# Designing a nanobody against a DUF6497 family protein

The target is a DUF6497 family protein from Roseobacteraceae, and the sequence shown may be one domain of it.

Target sequence: MSSALANPLPVDLPSGQDVSLQEVLLDEGTGELWVRFRFLAPQIARDAALISYEQAAPDMDYLCQTLALAYLRQHDLDPSRVVISLADRDVAFGQMDASATQFFESYRPDGDSCIWEAF

Starting nanobody: EVQLVESGGGLVQAGESLRLSCAASGSTDGIIVMGWYRQPPGKQREGVAAINFRGRLAYAESVKGRFAISKANAKNTVYLQMNSLRPEDTAVYYCKVTKGGDAYWGQGTQVTVSS

In silico complex, binder last:
């Protein structure tokens, strides 16, 4: 059983799952600053069938609204996008892993809000 | 496995309105996003509007305030109300649905706005 996390975030996510922050990437590859918050979330694994995308979507909203916005303020960052990603295993950014389950959402930070962006 | 049928395109004059419809059928359980993209003549396909399974809306900046996306109750049908149309809105409009990790596209409907 490998769903336990070494350093789970001390938050009550809407789904009840535990996640840990793997890294925060400052990505300027598009010509704009995107800040990517990458989380390890073992319970979204396809073989565990515990947390579906529908259940995890509110978690990603919550993480953007709370953790990500606070991080931006603390570090005086003004990105055009925040990306929240969950992965069931450690996947290096930019690598393909067909066995990994990954969920993500993009947001535009707007003051104290994360505005969901489909494009 | 998901079939999409767009309708409502046509030829109109600048300033007029059109309403596009997209009906999803087949294996529609688990749809998480429905939306509209467009491809103007000689340009890349671009996002226009989307609605997710929680009712959250997204719009391209160029259409905010003029276009409105909505979803019919329990029908897996999405609409795009296009008001104050401009010649630059001329494009083939495509319905897109996301289910799981897969995207499904309609065949497209032509919208032409004359000055």
């Amino acid at each position: 059983m490998s769903s336990a996390l070494a350093n789970p975030l001390p938050v009550d996510l809407p789904s009840g799952q535990d996640v840990s922050l793997q890294e925060v990437l400052l990505d300027e590859g598009t010509g704009e600053l995107w800040v990517r918050f990458r989380f390890l979330a073992p319970q979204i694994a396809r073989d565990a069938a515990l947390i579906s995308y529908e259940q995890a979507a509110p978690d990603m909203d919550y993480l953007c609204q709370t953790l990500a916005l606070a991080y931006l303020r603390q570090h005086d960052l003004d990105p055009s996008r925040v990306v929240i990603s969950l992965a069931d295993r450690d996947v290096a950014f930019g690598q393909m892993d067909a066995s990994a389950t990954q969920f993500f959402e993009s947001y535009r930070p707007d003051g104290d809000s994360c505005i969901w962006e489909a494009f | 496995e998901v079939q999409l049928v767009e309708s409502g395109g046509g030829l109109v004059q600048a300033g007029e309105s059109l309403r596009l419809s997209c009906a999803a059928s087949g294996s529609t359980d688990g749809i998480i996003v429905m939306g509209w993209y467009r491809q103007p003549p000689g340009k890349q396909r671009e996002g226009v509007a989307a609605i997710n399974f929680r009712g959250r809306l997204a719009y391209a900046e160029s259409v905010k305030g003029r276009f409105a996306i909505s979803k019919a109750n329990a029908k897996n049908t999405v609409y795009l109300q296009m008001n104050s149309l401009r010649p630059e809105d001329t494009a083939v409009y495509y319905c897109k649905v996301t289910k799981g990790g897969d995207a499904y596209w309609g065949q497209g409907t032509q919208v032409t706005v004359s000055s």

The target site combines helical residues (Y53, E54, A57, P58, D61), strand residues (E105, R108, I115, W116) and a terminal loop (E117, A118, F119). Numbering runs sequentially along each chain and follows no antibody scheme. All structures and binding effects here are computed, and none has been tested by experiment.

The starting binder meets this site mainly through CDR2, with help from I32 and V33 in CDR1 and Y37 in the framework. Each candidate changes the best binder so far, called the incumbent, and is compared with it.

## 1. Position 50

Q: What happens with A to D at position 50, in CDR2?

A: Computed binding goes down, and the incumbent stays. The binder's A50 rests against target W116 and F119. The candidate cannot be placed reliably, so its contacts are unknown, but a charged group probably suits these aromatic neighbours poorly.

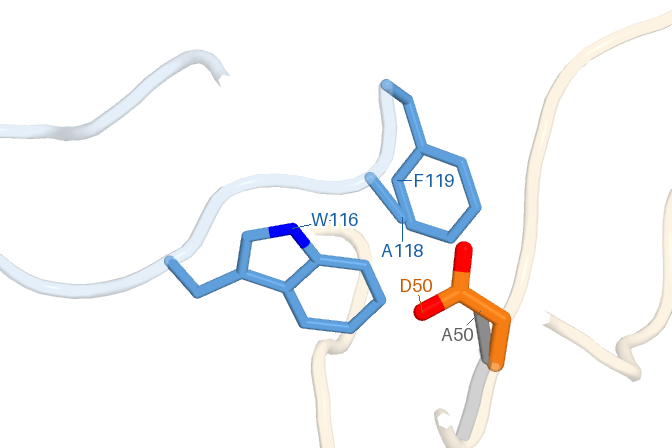
A to D at position 50, overlaid on the earlier pose near target W116, A118 and F119, with the old side chain gray, the new one orange and target residues blue. Each close-up shows one of several predicted models, with close polar atoms joined by dashes; the text goes by what most predictions agree on, which may be fewer bonds.

## 2. Position 54

Q: How does R to M at position 54, in CDR2, fare?

A: It is predicted to improve binding and is carried forward. Arginine touches target P58 and forms a salt bridge with target D61. Methionine gives up the bridge but lies against both A57 and P58, so added nonpolar contact may outweigh the loss in this version of the binder.

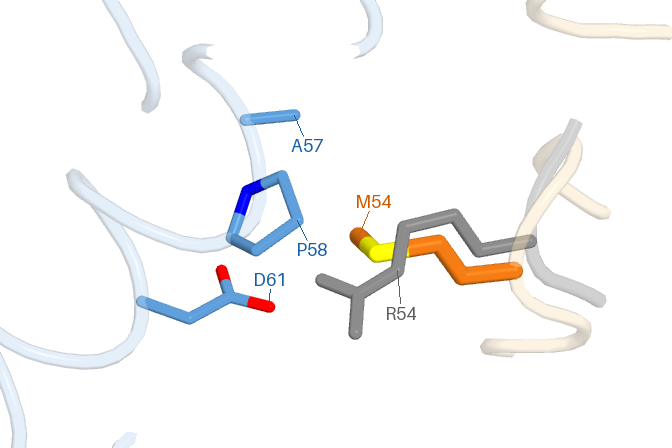
R to M at position 54, with target A57, P58 and D61.

## 3. Position 50

Q: What does A to N at position 50 do?

A: It brings a large predicted loss, so alanine stays. No dependable bound arrangement emerges. Since asparagine is neutral, charge alone cannot explain both results here: the space beside target W116 and F119 seems to favor a small nonpolar side chain.

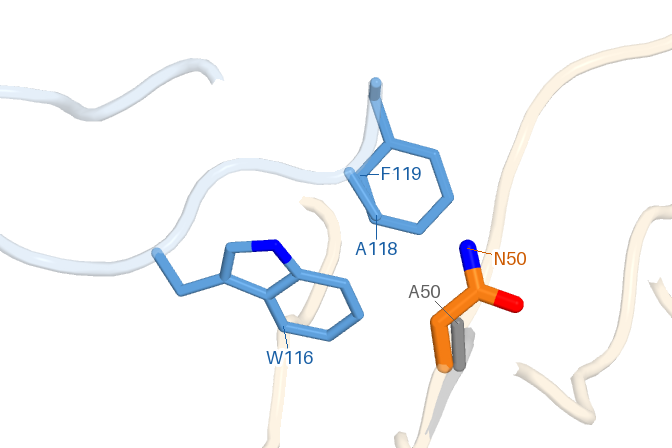
A to N at position 50, with target W116, A118 and F119.

## 4. Position 54

Q: What follows from M to P at position 54?

A: The change is predicted to impair binding and is dropped. Methionine covers target A57 and P58, whereas the candidate's placement is uncertain. Proline has less reach and restricts the backbone, either of which could disturb the fit of CDR2.

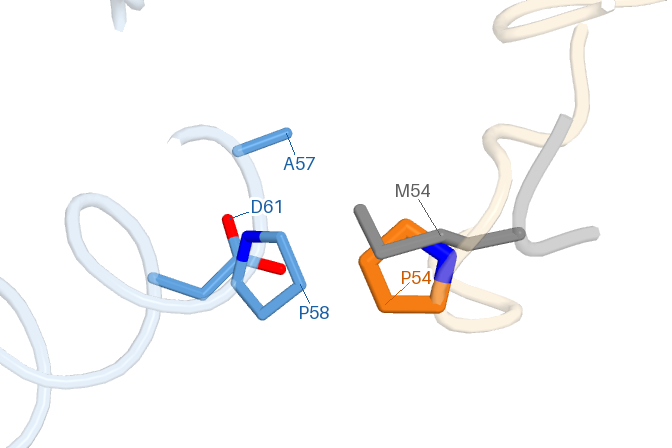
M to P at position 54, with target A57, P58 and D61.

## 5. Position 56

Q: What is the effect of R to Q at position 56, in CDR2?

A: Computed binding goes up, giving a new incumbent. A hydrogen bond replaces the salt bridge to target D61, while contact with target W116 persists. The shorter, neutral amide may fit more comfortably between these two partners.

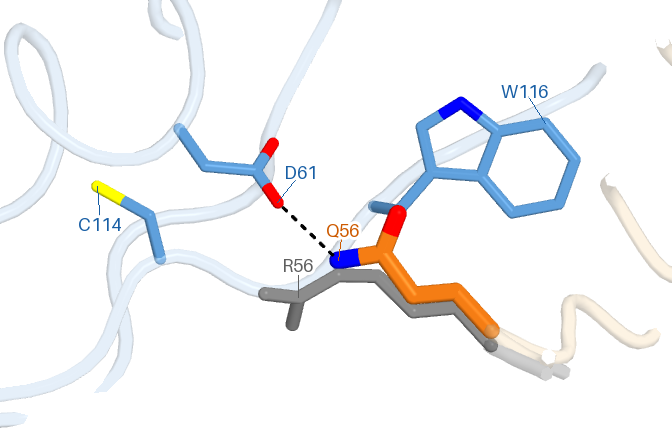
R to Q at position 56, with target D61, C114 and W116.

## 6. Position 53

Q: How does the binder respond to F to S at position 53, in CDR2?

A: The result is a predicted loss, and phenylalanine stays. Its ring lies against target E54 and A57, while serine only grazes E54. A side chain this small probably leaves that helical surface uncovered.

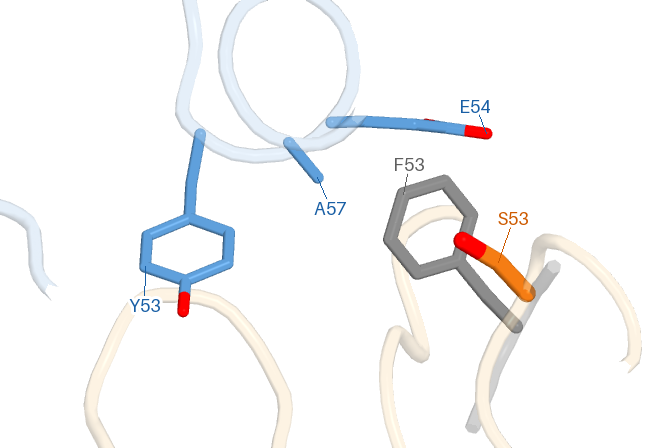
F to S at position 53, with target Y53, E54 and A57.

## 7. Position 53

Q: What about F to N at position 53?

A: Computed binding goes down sharply, and the candidate is discarded. Asparagine loses the ring's contact with target A57 and scarcely reaches target E54. Its contacts resemble those of serine, so they do not explain the larger loss.

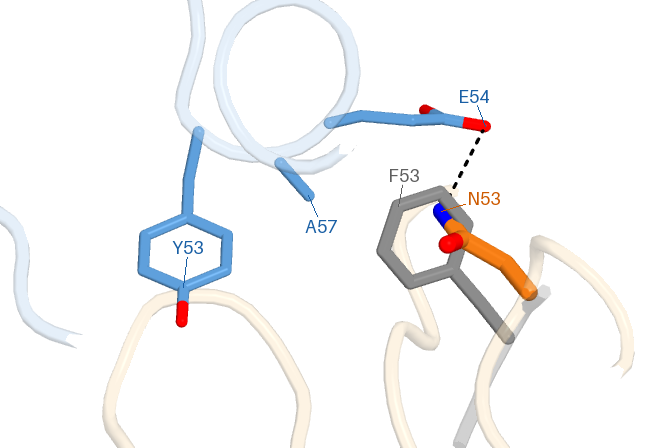
F to N at position 53, with target Y53, E54 and A57.

## 8. Position 51

Q: What happens with I to Q at position 51, in CDR2?

A: The change is predicted to be tolerated, with no clear gain, so isoleucine stays. Both residues merely brush target W116, which suggests that this side chain adds little directly to the interface.

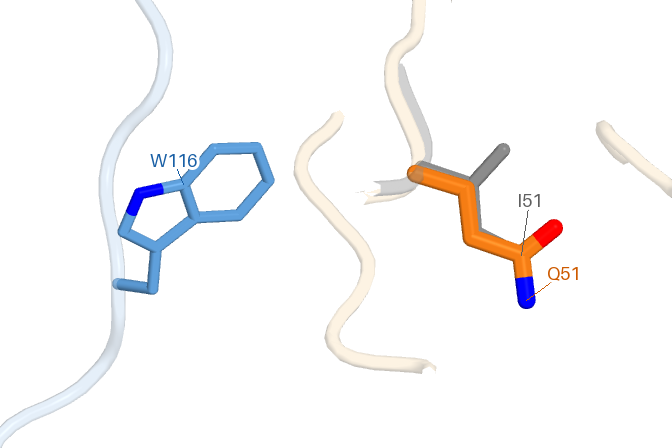
I to Q at position 51, with target W116.

## 9. Position 53

Q: How does F to L at position 53 compare with the incumbent?

A: It is predicted to be damaging and is not kept. Leucine holds the contact with target E54 but loses target A57, although binder M54 gains a contact with target D61. Hydrophobicity alone seems insufficient, and the breadth of the ring may matter.

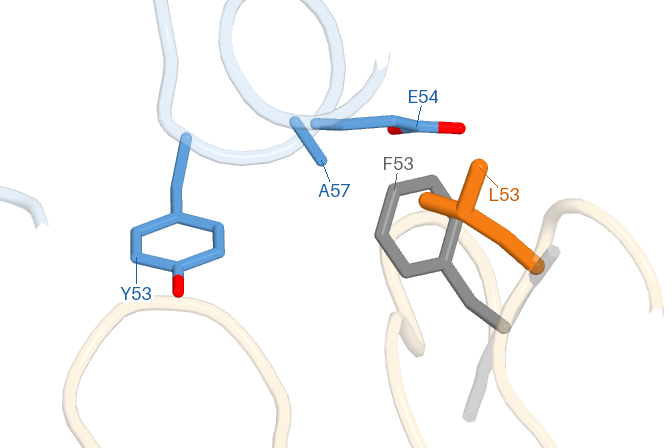
F to L at position 53, with target Y53, E54 and A57.

## 10. Position 56

Q: What does Q to Y at position 56 do?

A: It is predicted to impair binding severely, so glutamine remains. Tyrosine still meets target W116, but the hydrogen bond to target D61 disappears. The bulky, rigid ring probably cannot present a donor to D61 as glutamine and arginine do.

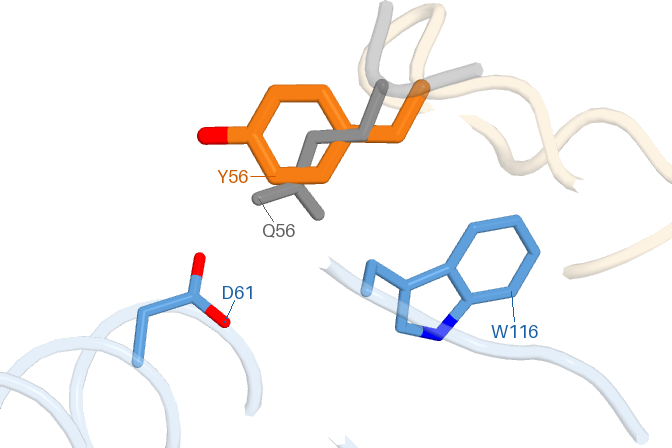
Q to Y at position 56, with target D61 and W116.

## 11. Position 57

Q: What follows from L to P at position 57, in CDR2?

A: Computed binding is essentially unchanged, and the incumbent stands. Either residue makes only glancing contact with target W116. Binder A58 picks up a contact with target E117, without evident benefit.

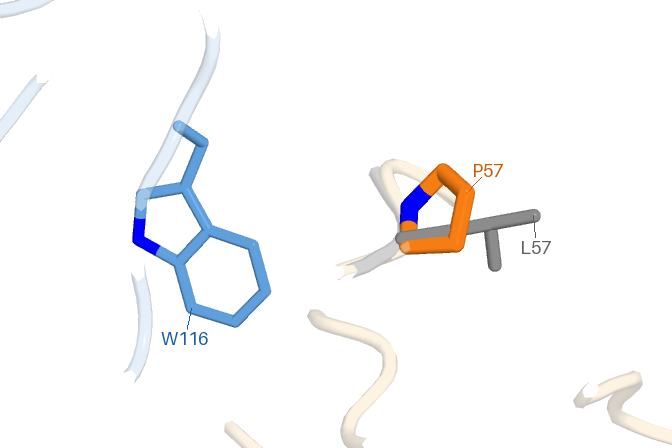
L to P at position 57, with target W116.

## 12. Position 58

Q: How does A to S at position 58, in CDR2, fare?

A: It yields a predicted gain and becomes part of the incumbent. Serine preserves alanine's contacts with target W116 and A118 and adds a hydrogen bond to the A118 backbone. That extra bond, made with little added bulk, is the likely reason.

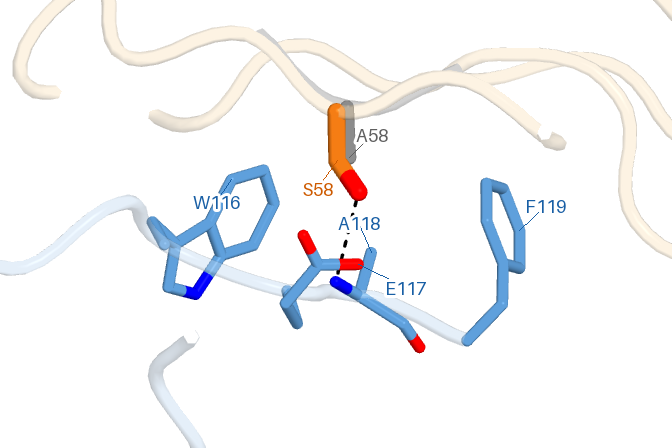
A to S at position 58, with target W116, E117, A118 and F119.

## 13. Positions 32, 52 and 56

Q: What is the joint effect of I to F at position 32, N to F at position 52 and Q to F at position 56?

A: Computed binding goes down steeply, and none is kept. In the incumbent, I32 in CDR1 meets target Y53 and E54, while N52 and Q56 in CDR2 meet target W116 and Q56 bonds to target D61. The candidate has no trustworthy pose. Three new rings could crowd the interface, but no single change can be blamed.

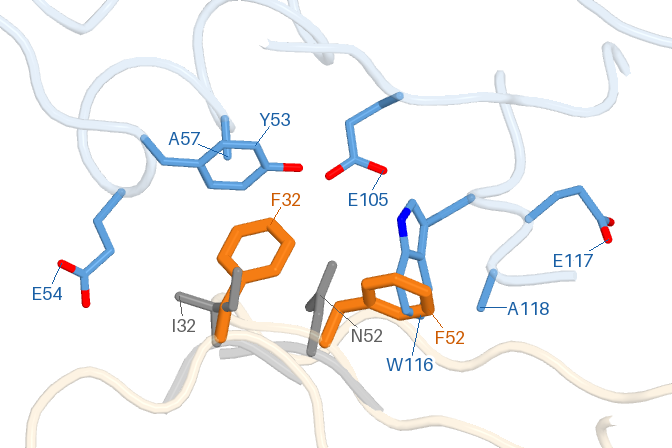
I to F at position 32 and N to F at position 52, overlaid on the earlier pose near target Y53, E54 and W116.

## 14. Positions 33, 51 and 56

Q: What happens when V to F at position 33, I to G at position 51 and Q to V at position 56 are combined?

A: The set is predicted to be highly damaging and is dropped. Binder V33, in CDR1, and Q56 normally lean on target W116, which I51 hardly reaches. The new contacts are too uncertain to read. Valine cannot replace glutamine's hydrogen bond to target D61, phenylalanine may clash, and glycine may loosen CDR2, but these effects cannot be separated.

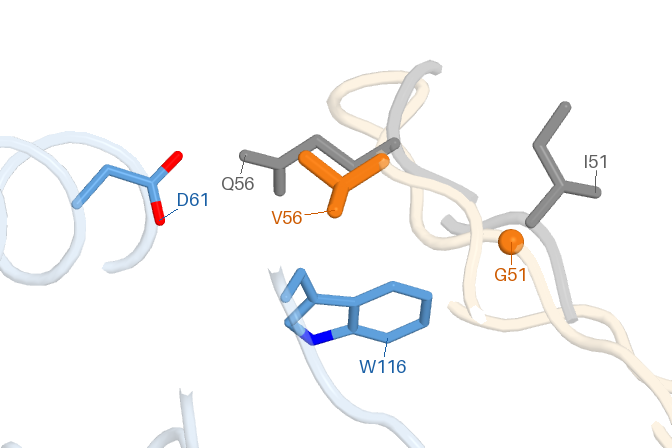
Q to V at position 56 and I to G at position 51, with target D61 and W116.

## 15. Position 53

Q: What does F to N at position 53 do now that the binder carries S58?

A: It again gives a predicted loss, though a smaller one, and phenylalanine stays. As before, the ring's contacts with target E54 and A57 shrink to a faint touch on E54, which supports a need for broad coverage here.

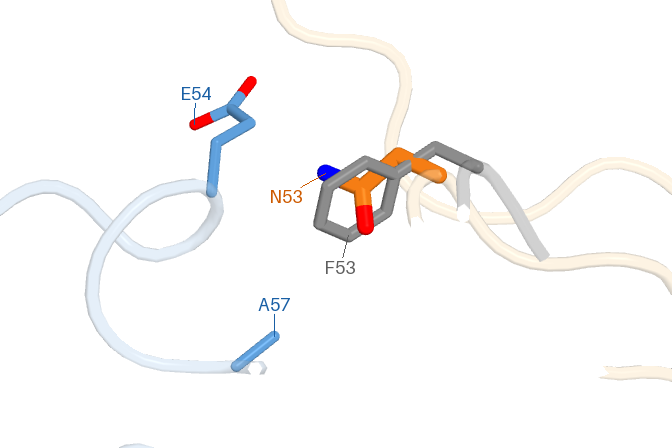
F to N at position 53, with target E54 and A57.

## 16. Position 58

Q: What is the effect of S to D at position 58?

A: It is predicted to impair binding, so serine remains. Aspartate retains serine's contacts, reaches target E117 and F119, and adds a hydrogen bond to the F119 backbone. However, it also places a negative charge near E117, and that repulsion plausibly outweighs the additions.

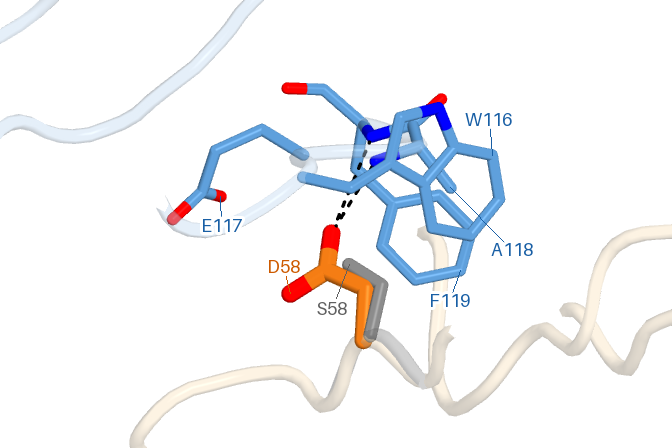
S to D at position 58, with target W116, E117, A118 and F119.

## 17. Positions 32, 54 and 101

Q: How do I to L at position 32, M to R at position 54 and G to K at position 101 fare together?

A: The combination is predicted to be advantageous, and all three are kept. Leucine meets target Y53 and E54 just as isoleucine does, and position 101, in CDR3, has no consistent target contact before or after. Arginine keeps methionine's contacts with target A57 and P58, presses against D61, and forms salt bridges with D61 and E105.

This reverses the change in candidate 2, but arginine now engages more of the target than it does at the start, perhaps because its neighbour at binder position 56 is no longer arginine. The bridges are a plausible source of the gain, though no candidate isolates them.

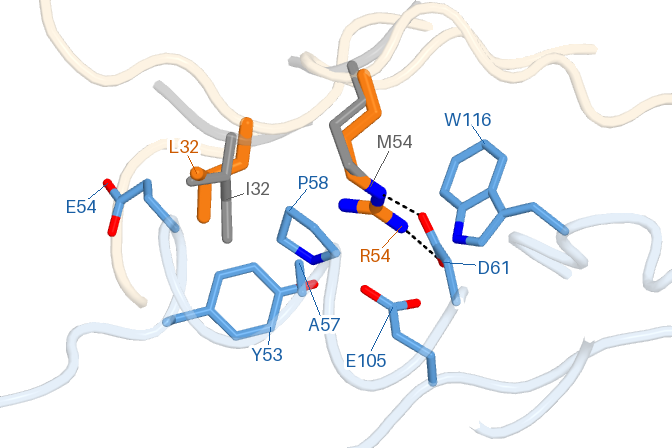
M to R at position 54 and I to L at position 32, with target Y53, E54, A57, P58, D61 and E105.

## The resulting design

Candidate 17 is the best overall, with a confidently modelled interface and a large predicted gain over the start. It differs from the starting binder by L32, Q56, S58 and K101.

Final nanobody: EVQLVESGGGLVQAGESLRLSCAASGSTDGILVMGWYRQPPGKQREGVAAINFRGQLSYAESVKGRFAISKANAKNTVYLQMNSLRPEDTAVYYCKVTKGKDAYWGQGTQVTVSS

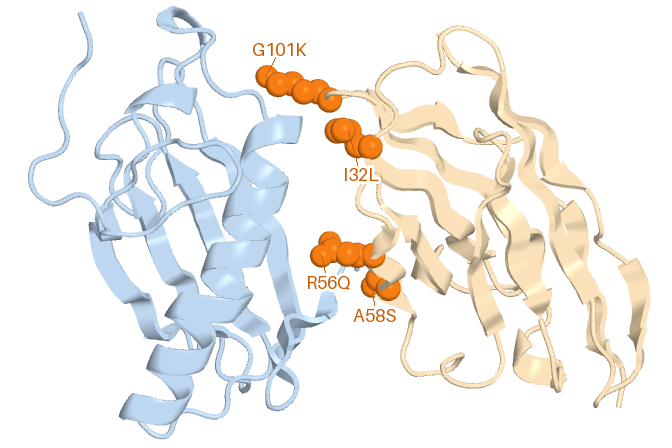
The whole final complex, with the target pale blue, the binder pale orange and side chains that differ from the start as orange spheres.

## What this target wants from a binder

The predictions favor a close fit around target W116, supplied by binder V33, A50, N52, Q56 and S58, with binder Y37 against target F119. Among the residues tried, position 50 does best with small, nonpolar alanine, position 56 with a glutamine that bonds to target D61, and position 58 with a small, neutral serine that bonds to the target backbone.

Along the target helix, the models favor a broad aromatic ring at binder position 53 and accept either isoleucine or leucine at 32. Position 54 suits a long, flexible side chain that covers target A57 and P58, with arginine also pairing with target D61 and E105 in the final design.

The predictions argue against polar residues at binder position 50, smaller ones at 53, proline at 54, tyrosine at 56 and an acid at 58, next to target E117.